The starting design is a 94-residue minibinder that lays its first helix and two strands against a nicotinamidase from Exobasidiomycetes.

Target sequence: MAIGLLLIDIQYDFIDGSLAVKDAQTILPTVYKLVEKHPFDLIVLSQDWHPPTHISFASTHKKTPFTTFDHVHPLQPAQPIKQELWPDHCVQGTRGAAIESGLAERLESISPGSLKTASSSEDPQEKQTNRKVVLVRKGTQQDADGYSAFSLNGYLGFTDLPRILHSWTKESEDERIDTLILCGLATDYCCLRTAIDARKFGFRTIVVEDGVRGVGDDTVSAAWKEMERWGCERVKTAEEAWQTATQKK

Starting binder sequence: MDNLERQYLKQIIDQLDGLKPKELKKKYKELKKEEEKKNEDVEFDELDAYGNVFFENPDNGLDFVRIYIKAKTSKESKKKLFDALDKLDDKDLQ

Predicted structure:
Amino acid sequence: MAIGLLLIDIQYDFIDGSLAVKDAQTILPTVYKLVEKHPFDLIVLSQDWHPPTHISFASTHKKTPFTTFDHVHPLQPAQPIKQELWPDHCVQGTRGAAIESGLAERLESISPGSLKTASSSEDPQEKQTNRKVVLVRKGTQQDADGYSAFSLNGYLGFTDLPRILHSWTKESEDERIDTLILCGLATDYCCLRTAIDARKFGFRTIVVEDGVRGVGDDTVSAAWKEMERWGCERVKTAEEAWQTATQKK
Amino acid sequence: MDNLERQYLKQIIDQLDGLKPKELKKKYKELKKEEEKKNEDVEFDELDAYGNVFFENPDNGLDFVRIYIKAKTSKESKKKLFDALDKLDDKDLQ
Repeated sequence: MAIGLLLIDIQYDFIDGSLAVKDAQTILPTVYKLVEKHPFDLIVLSQDWHPPTHISFASTHKKTPFTTFDHVHPLQPAQPIKQELWPDHCVQGTRGAAIESGLAERLESISPGSLKTASSSEDPQEKQTNRKVVLVRKGTQQDADGYSAFSLNGYLGFTDLPRILHSWTKESEDERIDTLILCGLATDYCCLRTAIDARKFGFRTIVVEDGVRGVGDDTVSAAWKEMERWGCERVKTAEEAWQTATQKK
Repeated sequence: MDNLERQYLKQIIDQLDGLKPKELKKKYKELKKEEEKKNEDVEFDELDAYGNVFFENPDNGLDFVRIYIKAKTSKESKKKLFDALDKLDDKDLQ
């Protein structure tokens, strides 16, 4: 019935910065078309927003980027979790953490001021749930990681996204978000985990091939298989995504 | 408070998602028994949450059932979750 657009981590560090995804900029025409041409009921952006010494940074552990190590999660000390290590990226307040400017300009035109204040996970009653454009920050806790825009790993903490989506209603109160179209970066990490969570949180989820780019060929191929296993719908273009979303599933 | 309950419900469901029917049946009954031992009952304004529970079908794909929970206490929310899982068990896990 109501259709949301999830725009995952479309930020400079993933486009041309410290953790640039190959051909990331090529998603932008598709993303711009979705934002400009279709009347989404809600548009949510996720934003990686890390403190300078975030647990996901190789520098924090004095290790080599693009490696993994086992670590004891503070909230699950009995079971080690594999932590992937990256270059420093999306550090709070830096250019690398900023939303891509073409997208930001278009969203400002649609909903002025929406990107200046992120939805607060500490204030679940924030008025931003009534806006057409909402910004959700993730990765903000020093010692916790999570690729999904919905939550930390193991649901040890939620972003504001579950509340925003589940509490959203139109003026009729009968209409709720039921379908999500997903674009962003990277196919095989934040997009993958968010798409699966979107299914687990109860949403029909459509992932747009032209709207996502990923880190590795094998991990991208595996990510598509996994998303399809969980019932995500794979479409190629912005137009196909909108047409599919408006059809009964 | 209600956000913490959403997290807890999801942590329960996460332990079930994608399991074969026999494993799912065994696991949710274990979790139900564990929850019945707890005496705390936390009040909150109103929880309004929904999600899917997935289970493996004979073709090694996933089927699912949507669960919708509206509750004002933690005991009520968990009761509604396990009632929905009992219904899933009766209908889809046979």

On the binder's helix, Arg6, Gln7 and Lys10 gather around the target's Phe158, while Asp14 pairs with the target's Lys200. The first strand runs from the target's Arg176 past His166 to Trp230, and the second meets the target's Arg229 and Trp230.

All structures and changes in binding described here are computed, not measured. Each mutant is built on and compared with the reference, the best design so far.

Q: Does L62F reduce how well the binder holds onto the target?

A: Yes, the predicted hold is greatly reduced. The binder's Leu62, on the second strand, rests against the target's Arg229 and Trp230. With phenylalanine, no reliable binding arrangement emerges, perhaps because a rigid ring fits this spot less well than a smaller, branched chain.

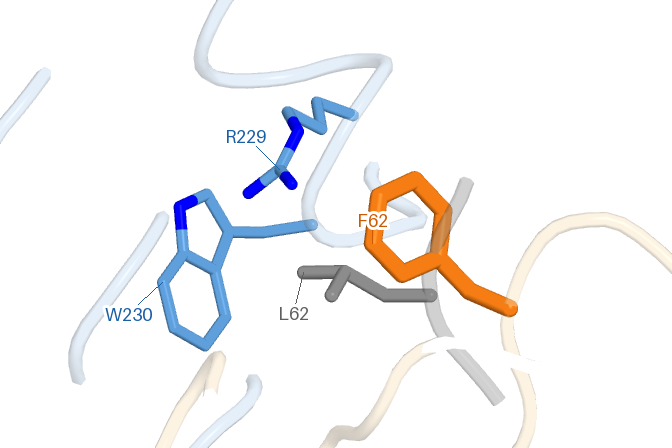
L62F beside the target's Arg229 and Trp230, with the old side chain gray, the new one orange and target residues blue. Here and below, any dashes link polar atoms that lie close in one sampled model; the description keeps to bonds found in a majority of the models.

Q: Is binding preserved in the Y50Q mutant?

A: No, predicted binding falls sharply. The binder's Tyr50, on the first strand, contacts the target's His166, Gly202 and Phe203 and hydrogen-bonds to the backbone of Ile177. The mutant cannot be placed with confidence, which suggests that a flexible amide is a poor substitute for an aromatic ring here.

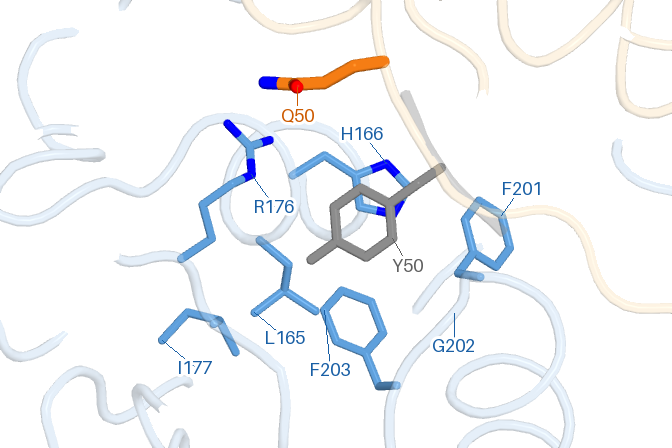
Y50Q overlaid on the reference pose, near the target's His166, Ile177, Gly202 and Phe203.

Q: Where does the mutant with K10S and L62W land relative to the reference?

A: Far below it in predicted binding. The binder's Lys10 lies against the target's Tyr155, Phe158, Lys200 and Phe201. Serine has much less reach, while tryptophan adds bulk on the second strand. The complex is too uncertain to interpret, and this mutant cannot separate the two effects.

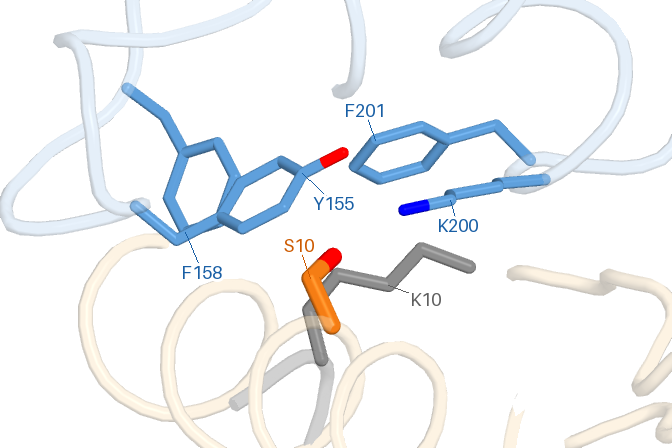
K10S with the target's Tyr155, Phe158, Lys200 and Phe201.

Q: Does D48E leave the binder's affinity intact?

A: No, computed affinity drops steeply. The binder's Asp48, on the first strand, forms a salt bridge with the target's Arg176. Glutamate keeps the charge but is one carbon longer, so spacing may matter, although there is no dependable structure to confirm it.

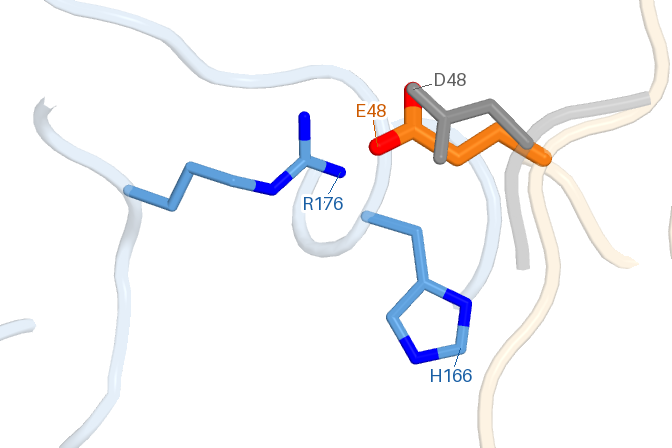
D48E overlaid on the reference pose, beside the target's His166 and Arg176.

Q: Does K10F loosen the binder's hold?

A: No, the predicted hold becomes firmer. The binder's Phe10 gives up lysine's hydrogen bond to the backbone of the target's Lys200 and settles against Phe158 and Phe201. The binder's Arg6 also gains contact with the target's Pro162. This aromatic patch seems to suit a nonpolar ring better than a charged chain. The K10F mutant becomes the reference.

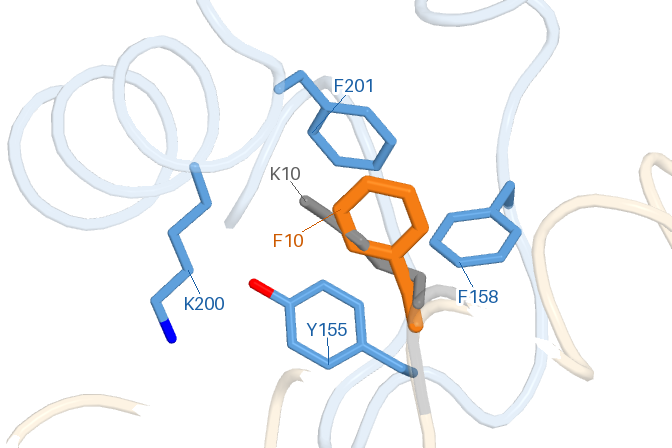
K10F among the target's Tyr155, Phe158, Lys200 and Phe201.

Q: Does binding survive the F54M replacement?

A: No, it is predicted to be much weaker. The binder's Phe54, on the first strand, lies against the target's Arg199, Lys200 and Trp230. Methionine is also nonpolar, yet the mutant finds no convincing placement, so the flat shape of the ring probably matters.

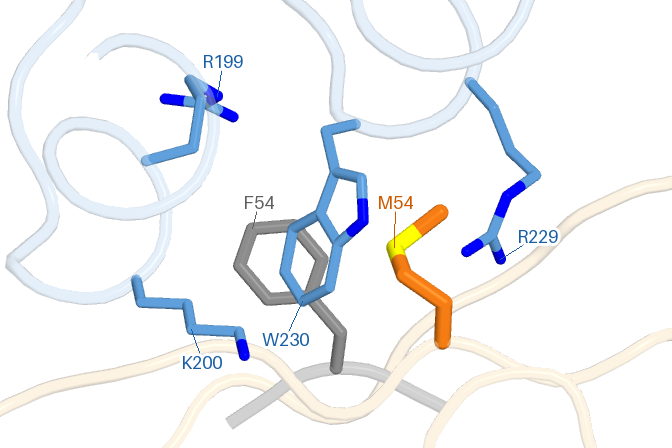
F54M with the target's Arg199, Lys200, Arg229 and Trp230.

Q: Where does G61Y stand against the reference?

A: Far below it, by prediction. The binder's Gly61, on the second strand, only grazes the target's Arg229, and how the mutant sits is unresolved. Contacts do not explain the loss, though tyrosine could crowd its neighbours or strain a backbone shape that glycine allows.

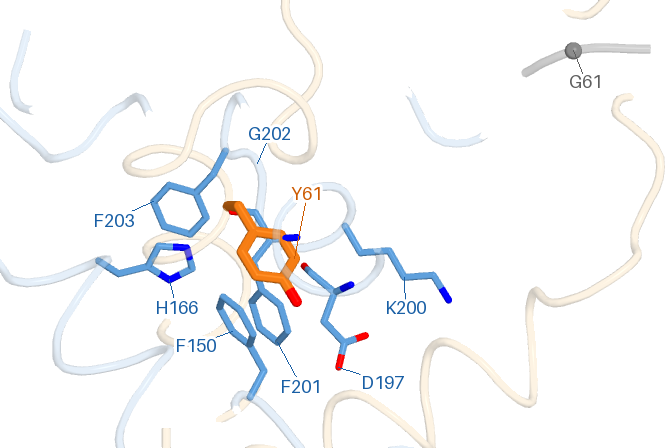
G61Y overlaid on the reference pose, with target residues including Phe150, His166, Lys200 and Phe201.

Q: Do Q11I and N52E together leave affinity intact?

A: No, expected affinity drops a long way. The binder's Gln11, on the helix, hydrogen-bonds to the target's backbone at Tyr155, and its Asn52, on the first strand, does so at Arg199 and Lys200. The mutant has no trustworthy pose. Neither new side chain normally donates a hydrogen bond, so either could be responsible.

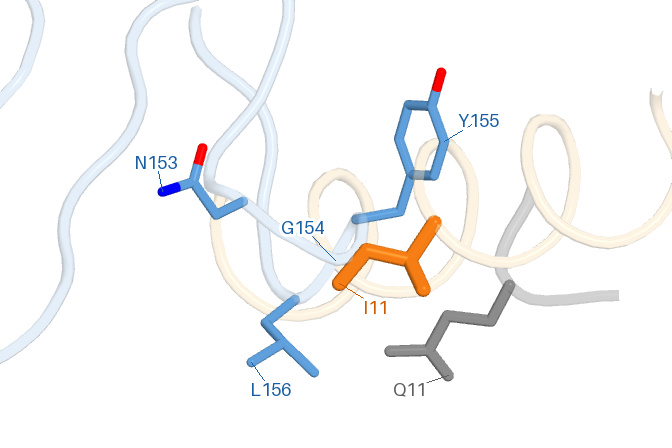
Q11I overlaid on the reference pose, beside the target's Asn153, Gly154, Tyr155 and Leu156.

Q: Does F54D weaken the binder's grip?

A: Yes, the modelled grip is far weaker. A short, charged group replaces the ring that meets the target's Arg199, Lys200 and Trp230, and no clear binding mode remains. Despite its positive charges, this patch appears to favor a broad nonpolar face.

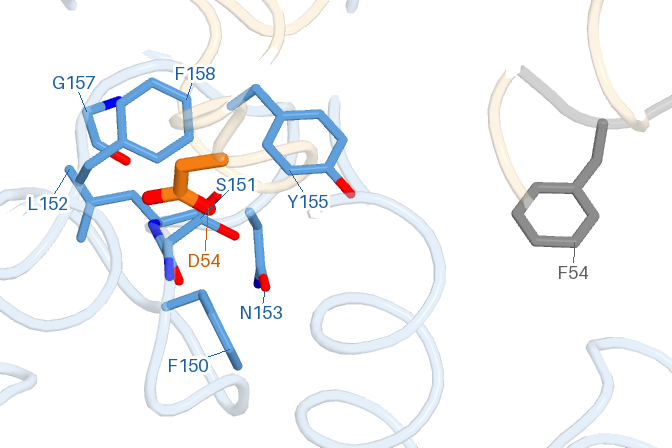
F54D overlaid on the reference pose, with target residues including Phe150, Tyr155 and Phe158.

Q: Is binding preserved with L62W alone?

A: No, computed binding is greatly reduced. The binder's Trp62 touches the target's Arg229 and hydrogen-bonds to its backbone, but loses leucine's contact with Trp230. The binder's Asn60 also loses its backbone hydrogen bond to Arg229. The large ring may unsettle this strand, and new contacts from the binder's Met1 to the target's Gly157 and Phe158 do not compensate.

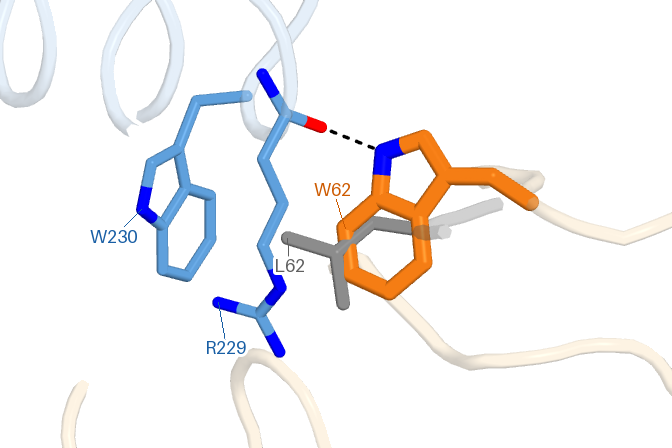
L62W beside the target's Arg229 and Trp230.

Q: Where does the G51V mutant land relative to the reference?

A: Above it in predicted binding. Like glycine, valine on the first strand only brushes the target's Lys200, Phe201 and Gly202. The binder's Phe10 gains contact with the target's Lys200, and its Ala49 with His166, while its Tyr50 loses side-chain contacts with the target's His166, Ile177 and Phe203. These exchanges give no clear explanation, but valine favors strands and may steady this one. G51V joins K10F in the reference.

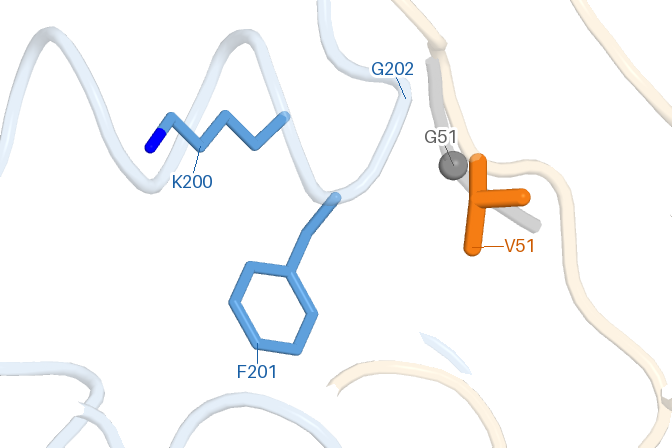
G51V near the target's Lys200, Phe201 and Gly202.

Q: Is affinity left intact when F54D and L62F are combined?

A: No, predicted affinity falls heavily. The binder shifts to a different pose, where its Asp54 forms a salt bridge with the target's Arg229 and its Phe62 makes no lasting contact. Both positions leave the target's Trp230, and the new charge pair apparently cannot make up for that packing.

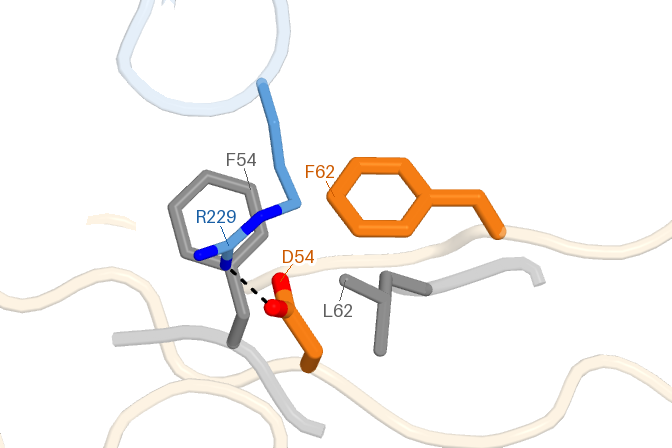
F54D and L62F near the target's Arg229, with the reference binder overlaid on the mutant's pose.

Q: Do R6Y and N60G together reduce the binder's hold?

A: No, the computed hold becomes firmer. On the helix, the binder's Tyr6 keeps arginine's contacts with the target's Phe158, Pro162 and His166, adds Arg163 and Phe201, and hydrogen-bonds to Pro162's backbone as well as to His166. On the second strand, Gly60 keeps the backbone hydrogen bond to the target's Arg229. The contacts point toward tyrosine, but neither replacement is tested alone. Both enter the reference.

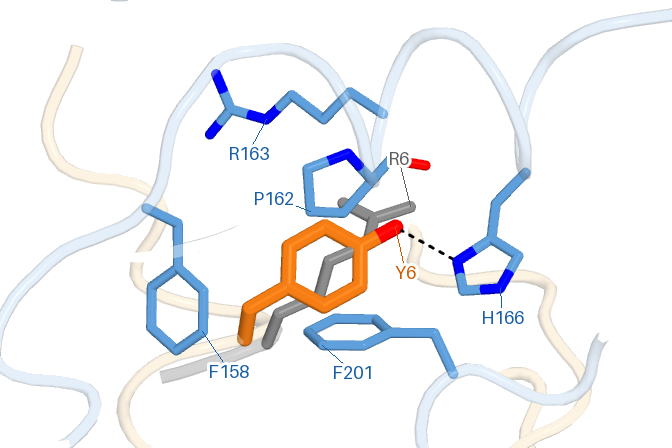
R6Y among the target's Phe158, Pro162, Arg163, His166 and Phe201.

Q: Is binding preserved in the Y50W mutant?

A: Yes, predicted binding is essentially preserved. The binder's Trp50 keeps the backbone hydrogen bond to the target's His166 but loses tyrosine's contact with Arg176. Given the glutamine result, an aromatic residue may help by supporting the strand. With no clear gain, the reference keeps Tyr50.

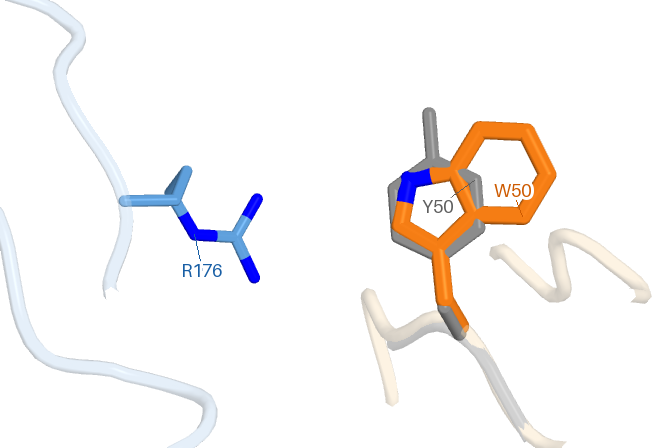
Y50W beside the target's Arg176.

The best design of the series carries R6Y, K10F, G51V and N60G. It is predicted to bind far better than the start, and its interface is modelled with confidence.

Final binder sequence: MDNLEYQYLFQIIDQLDGLKPKELKKKYKELKKEEEKKNEDVEFDELDAYVNVFFENPDGGLDFVRIYIKAKTSKESKKKLFDALDKLDDKDLQ

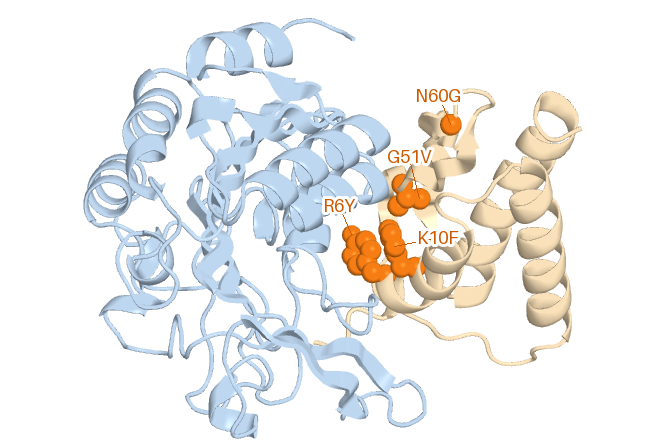
The final complex, with the target pale blue, the binder pale orange and the side chains that differ from the start as orange spheres.

On the binder's helix, the predictions favor aromatic side chains facing the target's Phe158 and Phe201: phenylalanine at position 10 and probably tyrosine at 6, where packing and hydrogen bonding combine. On the first strand, they favor Asp48 for its salt bridge to the target's Arg176, tyrosine or tryptophan at 50, and valine at 51. Around the target's Trp230, they favor the binder's Phe54 and Leu62, with glycine kept at 61.

They weigh against lengthening the acid at 48, glutamine at 50, a flexible or acidic substitute at 54, and aromatic bulk at 61 or 62. Keeping the binder's amides Gln11 and Asn52 also looks prudent, although the evidence covers them only as a pair.